Designing a nanobody against YbcJ

The starting design is a nanobody of 115 residues that has no settled place on its target, the ribosome-associated protein YbcJ, an S4-like RNA-binding protein from Mycoplasmatota. Nothing here has been measured: the structures and all effects on binding are a model's predictions.

The target sequence, which may be one domain of the protein: MNIEITGEDIKIGQLLKKLGHISTGGRASIFLENHVVKINGSRITTRSTKVKIGDIVWIDEQLIKIISKKE

The starting nanobody: QVQLQESGGGLVQAGGSLRLSCAVSGISVRYAALYWYRQAPGKQRELVAIIIPSGNTAYADSAKGRFTISRDNTKNTVYLQMDNLKPEDTAVYYCNADRGGVSYWGQGTQVTVSS

A model of the two together, with the target as the first chain:
């Protein structure tokens, strides 16, 4: 699945909210503690971790490629 | 005991193809996340491709359209088909498996692409 962003990056907490995994950014830390979330194969647990254009994110059963909205 | 053994690397001319294999023992590839990484001299290790238990796949931009990850659950083996190889693809390629919160790595296989 491709997810378009308008900037150079998005914080993982914002991505989780955009995908509907959490209702507010404040719930991101609990989600990351209870779910294995990986960026380019590396597990992350900090809600402020940046996800960049071209990154592959794995959340539960979803593989997500971050792409530029303009390209 | 979980073991991952890569094979299929070697020297190939630009434009050529290679198929890497990763023989897995001790866990079933059906229920694991399987990765191919590569590391060129002087560079950081980078993710090339992933296949997750559902069978969904994703690729790094450098690999998209040229490389294909697959698995054979009967042989318990993961593959990386590499087509239209370029000198920039020269690296040690690593197989990696995640199962039950534990990460397992192979020893790597060298791929060298000459012009």
């Amino acid at each position: 699945m491709n997810i378009e962003i308008t900037g150079e990056d998005i914080k993982i907490g914002q991505l989780l909210k955009k995908l509907g995994h959490i209702s507010t950014g404040g719930r991101a830390s609990i989600f990351l503690e209870n779910h294995v979330v990986k960026i380019n194969g590396s597990r992350i647990t900090t809600r402020s971790t940046k996800v960049k254009i071209g990154d592959i994110v794995w959340i539960d059963e979803q593989l997500i490629k971050i792409i530029s909205k303009k390209e | 005991q979980v073991q991952l053994q890569e094979s299929g690397g070697g020297l190939v001319q630009a434009g050529g193809s290679l198929r890497l294999s990763c023989a897995v023992s001790g866990i079933s590839v059906r229920y694991a996340a399987l990765y191919w990484y590569r590391q060129a001299p002087g560079k950081q290790r980078e993710l090339v491709a992933i296949i997750i238990p559902s069978g969904n796949t994703a690729y790094a931009d450098s690999a998209k359209g040229r490389f294909t990850i697959s698995r054979d659950n009967t042989k318990n083996t993961v593959y990386l088909q590499m087509d239209n190889l370029k000198p920039e693809d020269t690296a040690v390629y690593y197989c990696n498996a995640d199962r039950g919160g534990v990460s397992y790595w192979g020893q790597g296989t060298q791929v060298t692409v000459s012009s």

Each candidate adds mutations to the best design so far, called the reference, and replaces it only by doing better. Mutations are always in the binder, whose binding loops are CDR1, CDR2 and CDR3.

The first candidate is Ala58Asp, in CDR2, and predicted affinity for the target decreases. Neither the alanine nor the aspartate version takes up a reliable position, so there are no contacts to explain the difference. The starting design remains the reference.

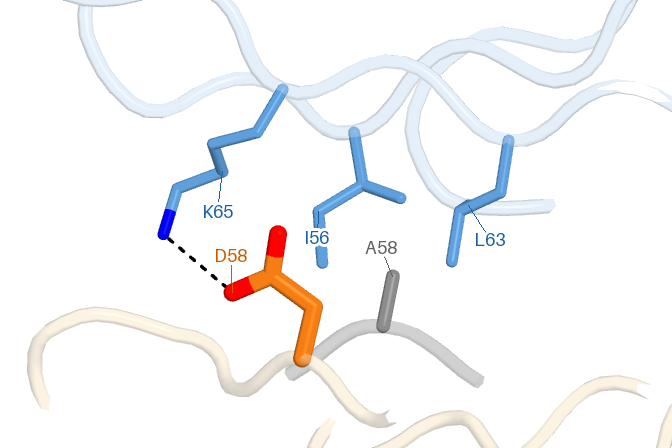
Ala58Asp, with the old side chain in gray, the new one in orange, and the target's Ile56, Leu63 and Lys65 in blue. These views use one predicted model apiece and draw its polar contacts as dashes; the text goes by what most predictions agree on, which may be fewer bonds.

With Asp98Glu, in CDR3, the modelled grip on the target tightens greatly. The binder now has a defined pose, in which Glu98 forms a salt bridge with the target's Lys38. Glutamate has the same charge as aspartate but is one methylene longer, and that reach probably lets it meet the lysine more comfortably. This candidate becomes the reference.

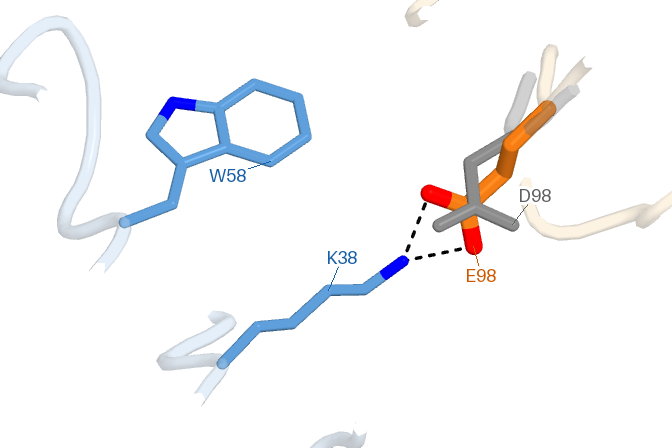
Asp98Glu, shown with the target's Lys38 and Trp58.

After Tyr35Val in CDR1 and Ala58Ile, the binder is expected to show a large loss in affinity. In the reference, Tyr35 hydrogen-bonds to the target's Lys38, and Ala58 rests against the target's Ile56 and Leu63. Valine cannot make that bond and isoleucine needs much more room than alanine, so either might explain why the pose becomes uncertain.

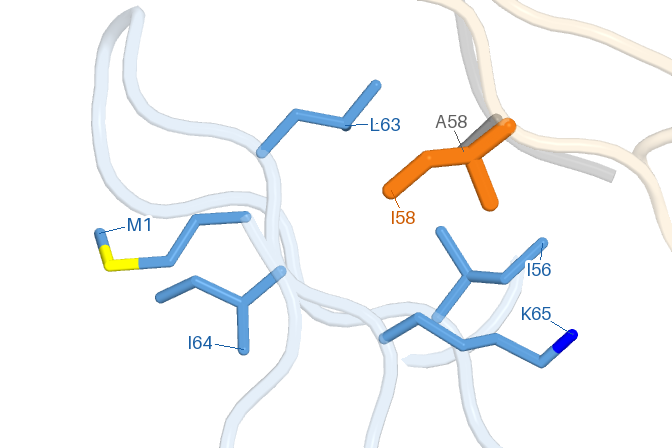
Ala58Ile among target residues including Ile56, Leu63 and Lys65.

Predicted affinity following Ala58Val alone decreases sharply. The target's Ile56 and Leu63 look like good partners for a larger hydrophobic residue, yet replacing the alanine that touches them leaves no dependable pose. Valine branches right next to the backbone, and bulk there may fit poorly.

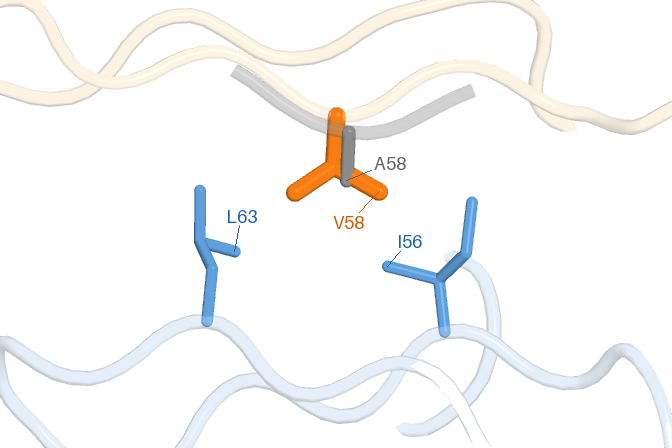
Ala58Val beside the target's Ile56 and Leu63.

The computed grip of the candidate carrying Glu98Asp and Arg99Lys loosens greatly. Glu98 supplies the reference's salt bridge to the target's Lys38, whereas Arg99 has no consistent partner. With both changed, the binder no longer settles. The shortened acid is the likelier cause, though the two mutations are not separated here.

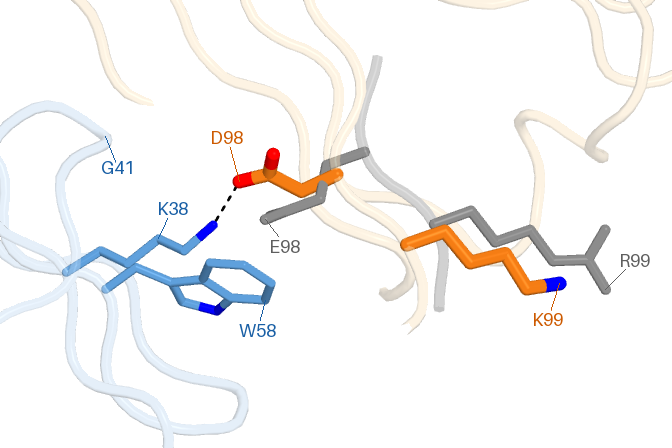
Glu98Asp and Arg99Lys, with the target's Lys38, Gly41 and Trp58.

After Ile50Met and Ala58Pro, both in CDR2, the prediction is a large loss in affinity. Ile50 ordinarily leans on the target's Leu63, sharing it with Ala58, but this candidate cannot be placed with confidence. Methionine is more flexible than isoleucine and proline constrains the backbone, so either could disturb the fit against this hydrophobic patch.

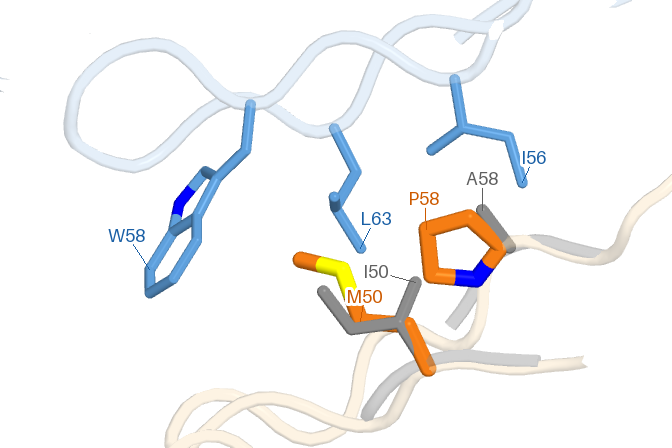
Ile50Met and Ala58Pro laid onto the earlier design's pose, with the target's Ile56, Trp58 and Leu63.

Following Asn56Ser and Ala58Glu, predicted affinity increases. The binder's Asn56 only grazes the target's Glu61 and Leu63, and serine keeps just the light touch on Leu63. Glu58 retains alanine's contacts with the target's Ile56 and Leu63 and extends to its Lys65. Plausibly, the unbranched stem of glutamate lies along the hydrophobic residues while its acidic tip approaches the positive charge, although this candidate alone cannot divide the credit. Both mutations enter the reference.

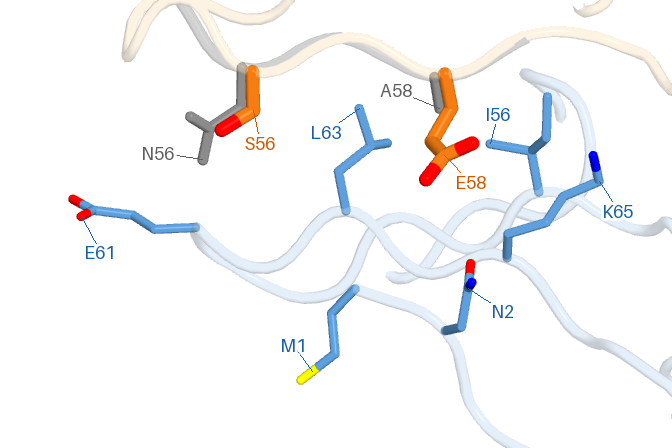
Ala58Glu and Asn56Ser, with target residues including Ile56, Glu61, Leu63 and Lys65.

The modelled grip of the Tyr35Asp candidate loosens severely. Tyrosine's hydrogen bond to the target's Lys38 gives way to a complex with no clear arrangement. An acid near a lysine sounds attractive, but aspartate is much shorter than tyrosine and probably leaves a charge stranded in the space the ring filled.

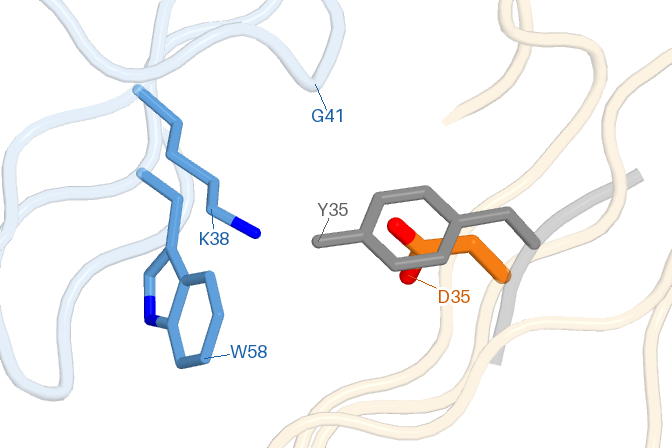
Tyr35Asp, shown with the target's Lys38, Gly41 and Trp58.

After Ile50Gly and Glu58His, the binder is predicted to lose a great deal of affinity. Glycine removes the side chain that meets the target's Leu63, and histidine puts a mostly neutral ring where glutamate lies along the target's Ile56, Leu63 and Lys65. No reliable pose remains, and both changes may contribute.

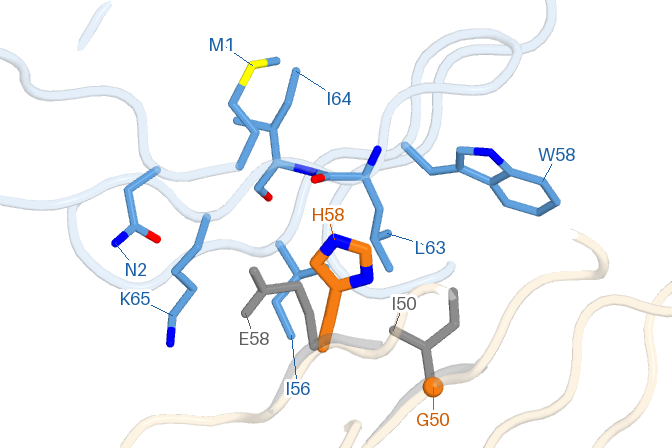
Glu58His and Ile50Gly laid onto the earlier design's pose, with target residues including Ile56, Leu63 and Lys65.

Computed affinity following Ala33Val and Glu58Gly falls steeply. In the reference, Ala33 of CDR1 sits against the target's Trp58, and the binder's Glu58 spans the target's Ile56, Leu63 and Lys65. The candidate adds bulk at the first site and strips the side chain from the second, and either could account for its failure to dock consistently.

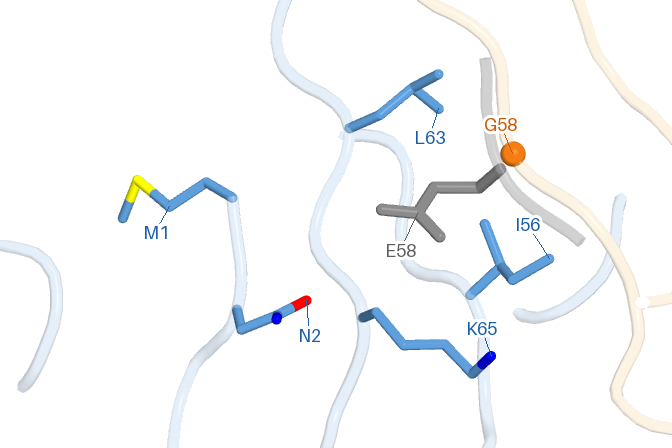
Glu58Gly among target residues including Ile56, Leu63 and Lys65.

With Tyr35His, the predicted grip loosens. The binder still finds a pose, but histidine only brushes the target's Lys38, to which tyrosine makes a hydrogen bond. The smaller, more polar ring seems to be an incomplete substitute.

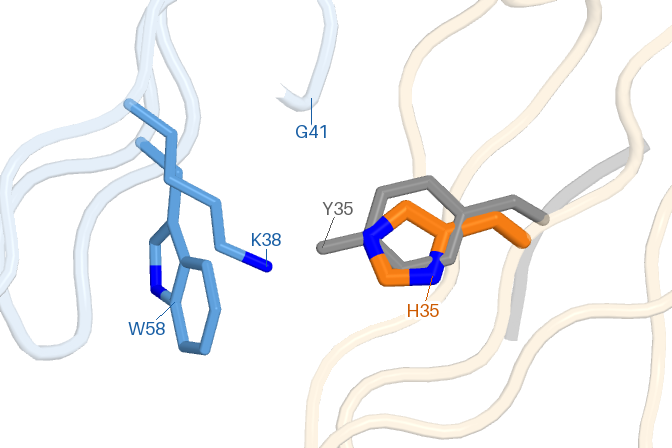
Tyr35His beside the target's Lys38, Gly41 and Trp58.

After Glu58Ala and Glu98Asp, which both restore starting residues, a large loss in affinity is expected. Alanine still touches the target's Ile56 and Leu63 but no longer reaches Lys65, while Asp98 keeps the salt bridge to the target's Lys38. New contacts appear between the binder's Tyr35 and the target's Gly41, and between the binder's Ile52 and the target's Glu61, but they evidently do not make up for the shorter side chains.

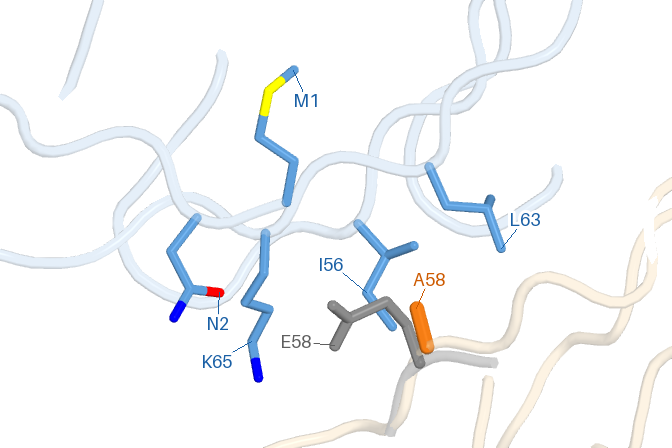
Glu58Ala, with target residues including Ile56, Leu63 and Lys65.

Predicted affinity following Ala33Ile decreases greatly. Alanine's methyl group lies against the target's Trp58, and with isoleucine in its place the binder loses its defined position. The likely reason is crowding, with little room beside the broad tryptophan ring for a branched side chain.

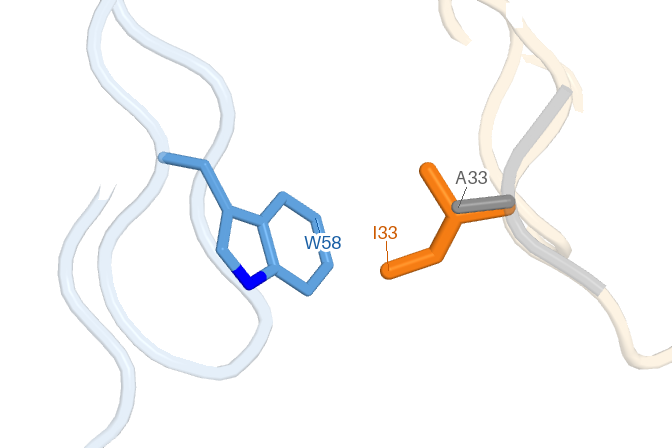
Ala33Ile next to the target's Trp58.

The modelled grip of the candidate with Glu98Asp alone loosens. Aspartate still forms the salt bridge with the target's Lys38, but the binder's Tyr35 loses its hydrogen bond to that lysine, as though the shorter acid holds its partner only by upsetting a neighbor. The penalty is milder than when Glu58Ala accompanies it, which suggests that Glu58 makes a contribution of its own.

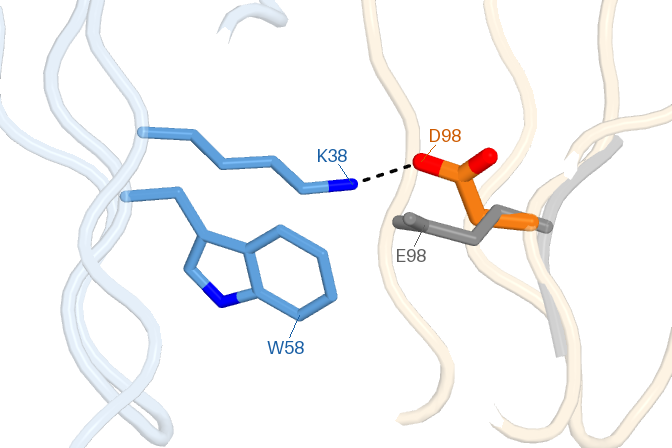
Glu98Asp, shown with the target's Lys38 and Trp58.

After Tyr35Asn, the binder shows a predicted loss in affinity. Asparagine can form hydrogen bonds, yet it neither inherits tyrosine's bond to the target's Lys38 nor makes any other lasting contact. Together with the aspartate and histidine results, this suggests that a polar group cannot stand in for a large ring here.

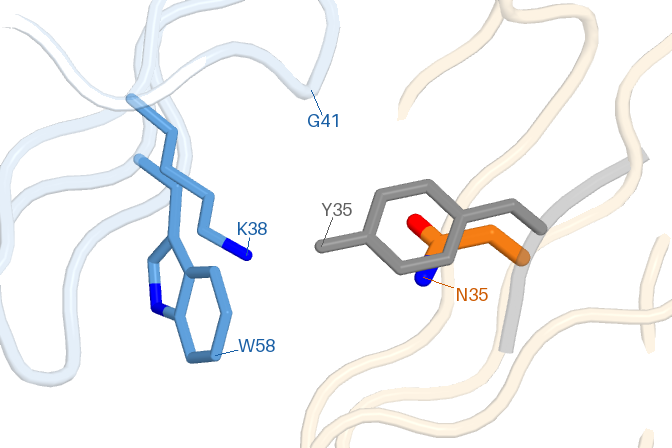
Tyr35Asn, with the target's Lys38, Gly41 and Trp58.

Computed affinity following Ile50Tyr and Ile52Met drops sharply. Both isoleucines press against the target's Leu63 in the reference, and Ile52 also meets its Trp58. The replacements yield no trustworthy pose. They still offer plenty of nonpolar surface, so shape may be the problem, though neither can be singled out.

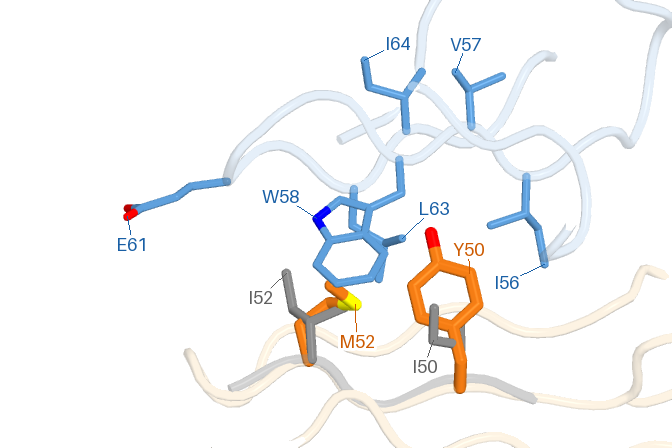
Ile52Met and Ile50Tyr laid onto the earlier design's pose, with target residues including Ile56, Trp58 and Leu63.

With Tyr35Phe and Thr57Tyr, the predicted grip tightens. Phenylalanine gives up the hydrogen bond to the target's Lys38 and instead lays its ring against that lysine and the target's Trp58. The binder's framework residue Tyr37 now hydrogen-bonds to Lys38, and also nestles against the target's Gly41 and bonds to its backbone. Position 57 in CDR2 only skims the target's Leu63, before and after.

There are costs: the binder's Ile52 leaves the target's Trp58, and the target's Lys65 loses a hydrogen bond with the backbone of the binder's Tyr59 and a salt bridge with the binder's Asp61. Removing the hydroxyl at position 35 may be what lets Tyr37 in, but neither mutation is tried alone. Both are carried into the new reference.

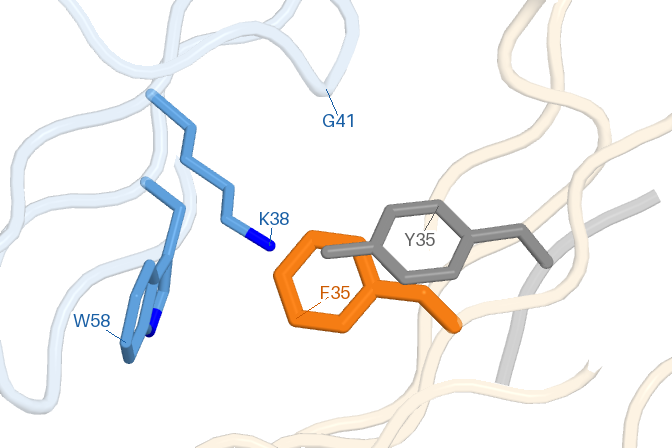
Tyr35Phe beside the target's Lys38, Gly41 and Trp58.

After Ile52Leu and Gly101Met, the binder is expected to show a large loss in affinity. Ile52 contacts the target's Gln62 and Leu63, whereas leucine contacts its Trp58, Glu61 and Leu63. In CDR3, Met101 rests on the target's Val36, which glycine hardly reaches, and the binder's Tyr59 and Asp61 regain their bonds to the target's Lys65. However, the binder's Phe35 loses its packing and Tyr37 its hydrogen bond with the target's Lys38, and the binder's Leu47 leaves the target's Gly41. The contacts lost around Lys38 appear to matter more than those gained elsewhere.

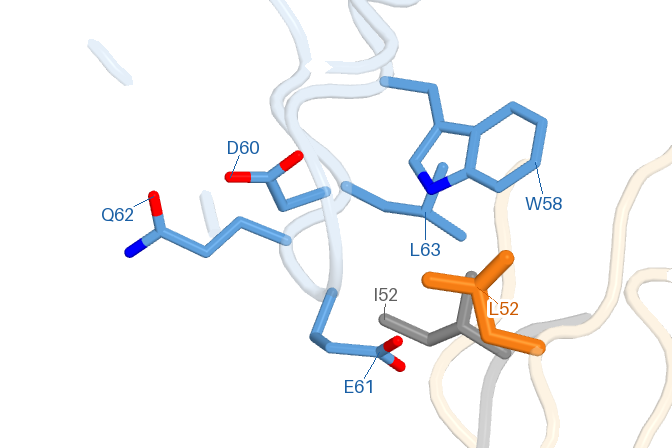
Ile52Leu among target residues including Trp58, Glu61, Gln62 and Leu63.

The best design overall therefore carries Tyr35Phe, Asn56Ser, Thr57Tyr, Ala58Glu and Asp98Glu. It is predicted to bind far better than the starting nanobody, and its interface is modelled with confidence.

Its sequence: QVQLQESGGGLVQAGGSLRLSCAVSGISVRYAALFWYRQAPGKQRELVAIIIPSGSYEYADSAKGRFTISRDNTKNTVYLQMDNLKPEDTAVYYCNAERGGVSYWGQGTQVTVSS

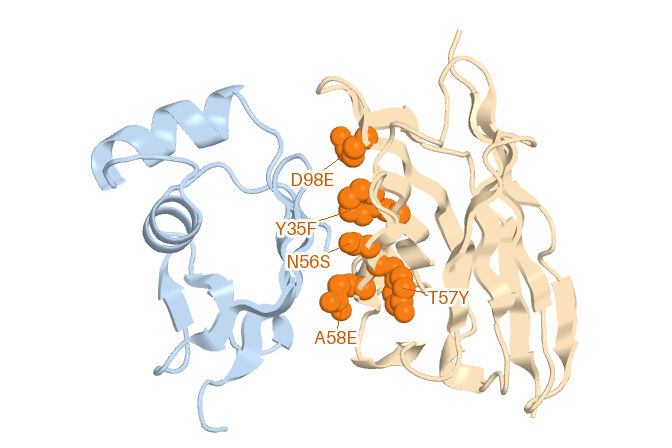
The whole final complex, with the target in pale blue, the binder in pale orange, and the side chains that differ from the start as orange spheres.

The predictions favor a binder that surrounds the target's Lys38. In the final design, the binder's Glu98 forms a salt bridge with it, Tyr37 and Asn96 hydrogen-bond to it, and both Phe35 and Glu98 lie against it and the target's Trp58. The framework also holds the adjoining target loop, with Tyr37 on Gly41 and Leu47 on Asn40 and Gly41. Binder position 98 does better with glutamate than with aspartate, position 35 with a large aromatic ring, and position 33, facing the target's Trp58, with a small alanine.

The other half of the site is the strand surface formed by the target's Ile56, Leu63 and Lys65. Here the favored binder keeps isoleucines at 50 and 52 against Leu63, although their replacements are only seen in paired mutations. At 58 it has a glutamate, which crosses the hydrophobic residues and, in the final design, ends in a salt bridge with Lys65. The binder's Lys64 also sits near that lysine, a possible repulsion that remains untested.

The predictions argue against branched bulk at binder positions 33 and 58, smaller polar residues at 35, short acids in place of the glutamates, and extra contacts that come at the expense of the network around the target's Lys38.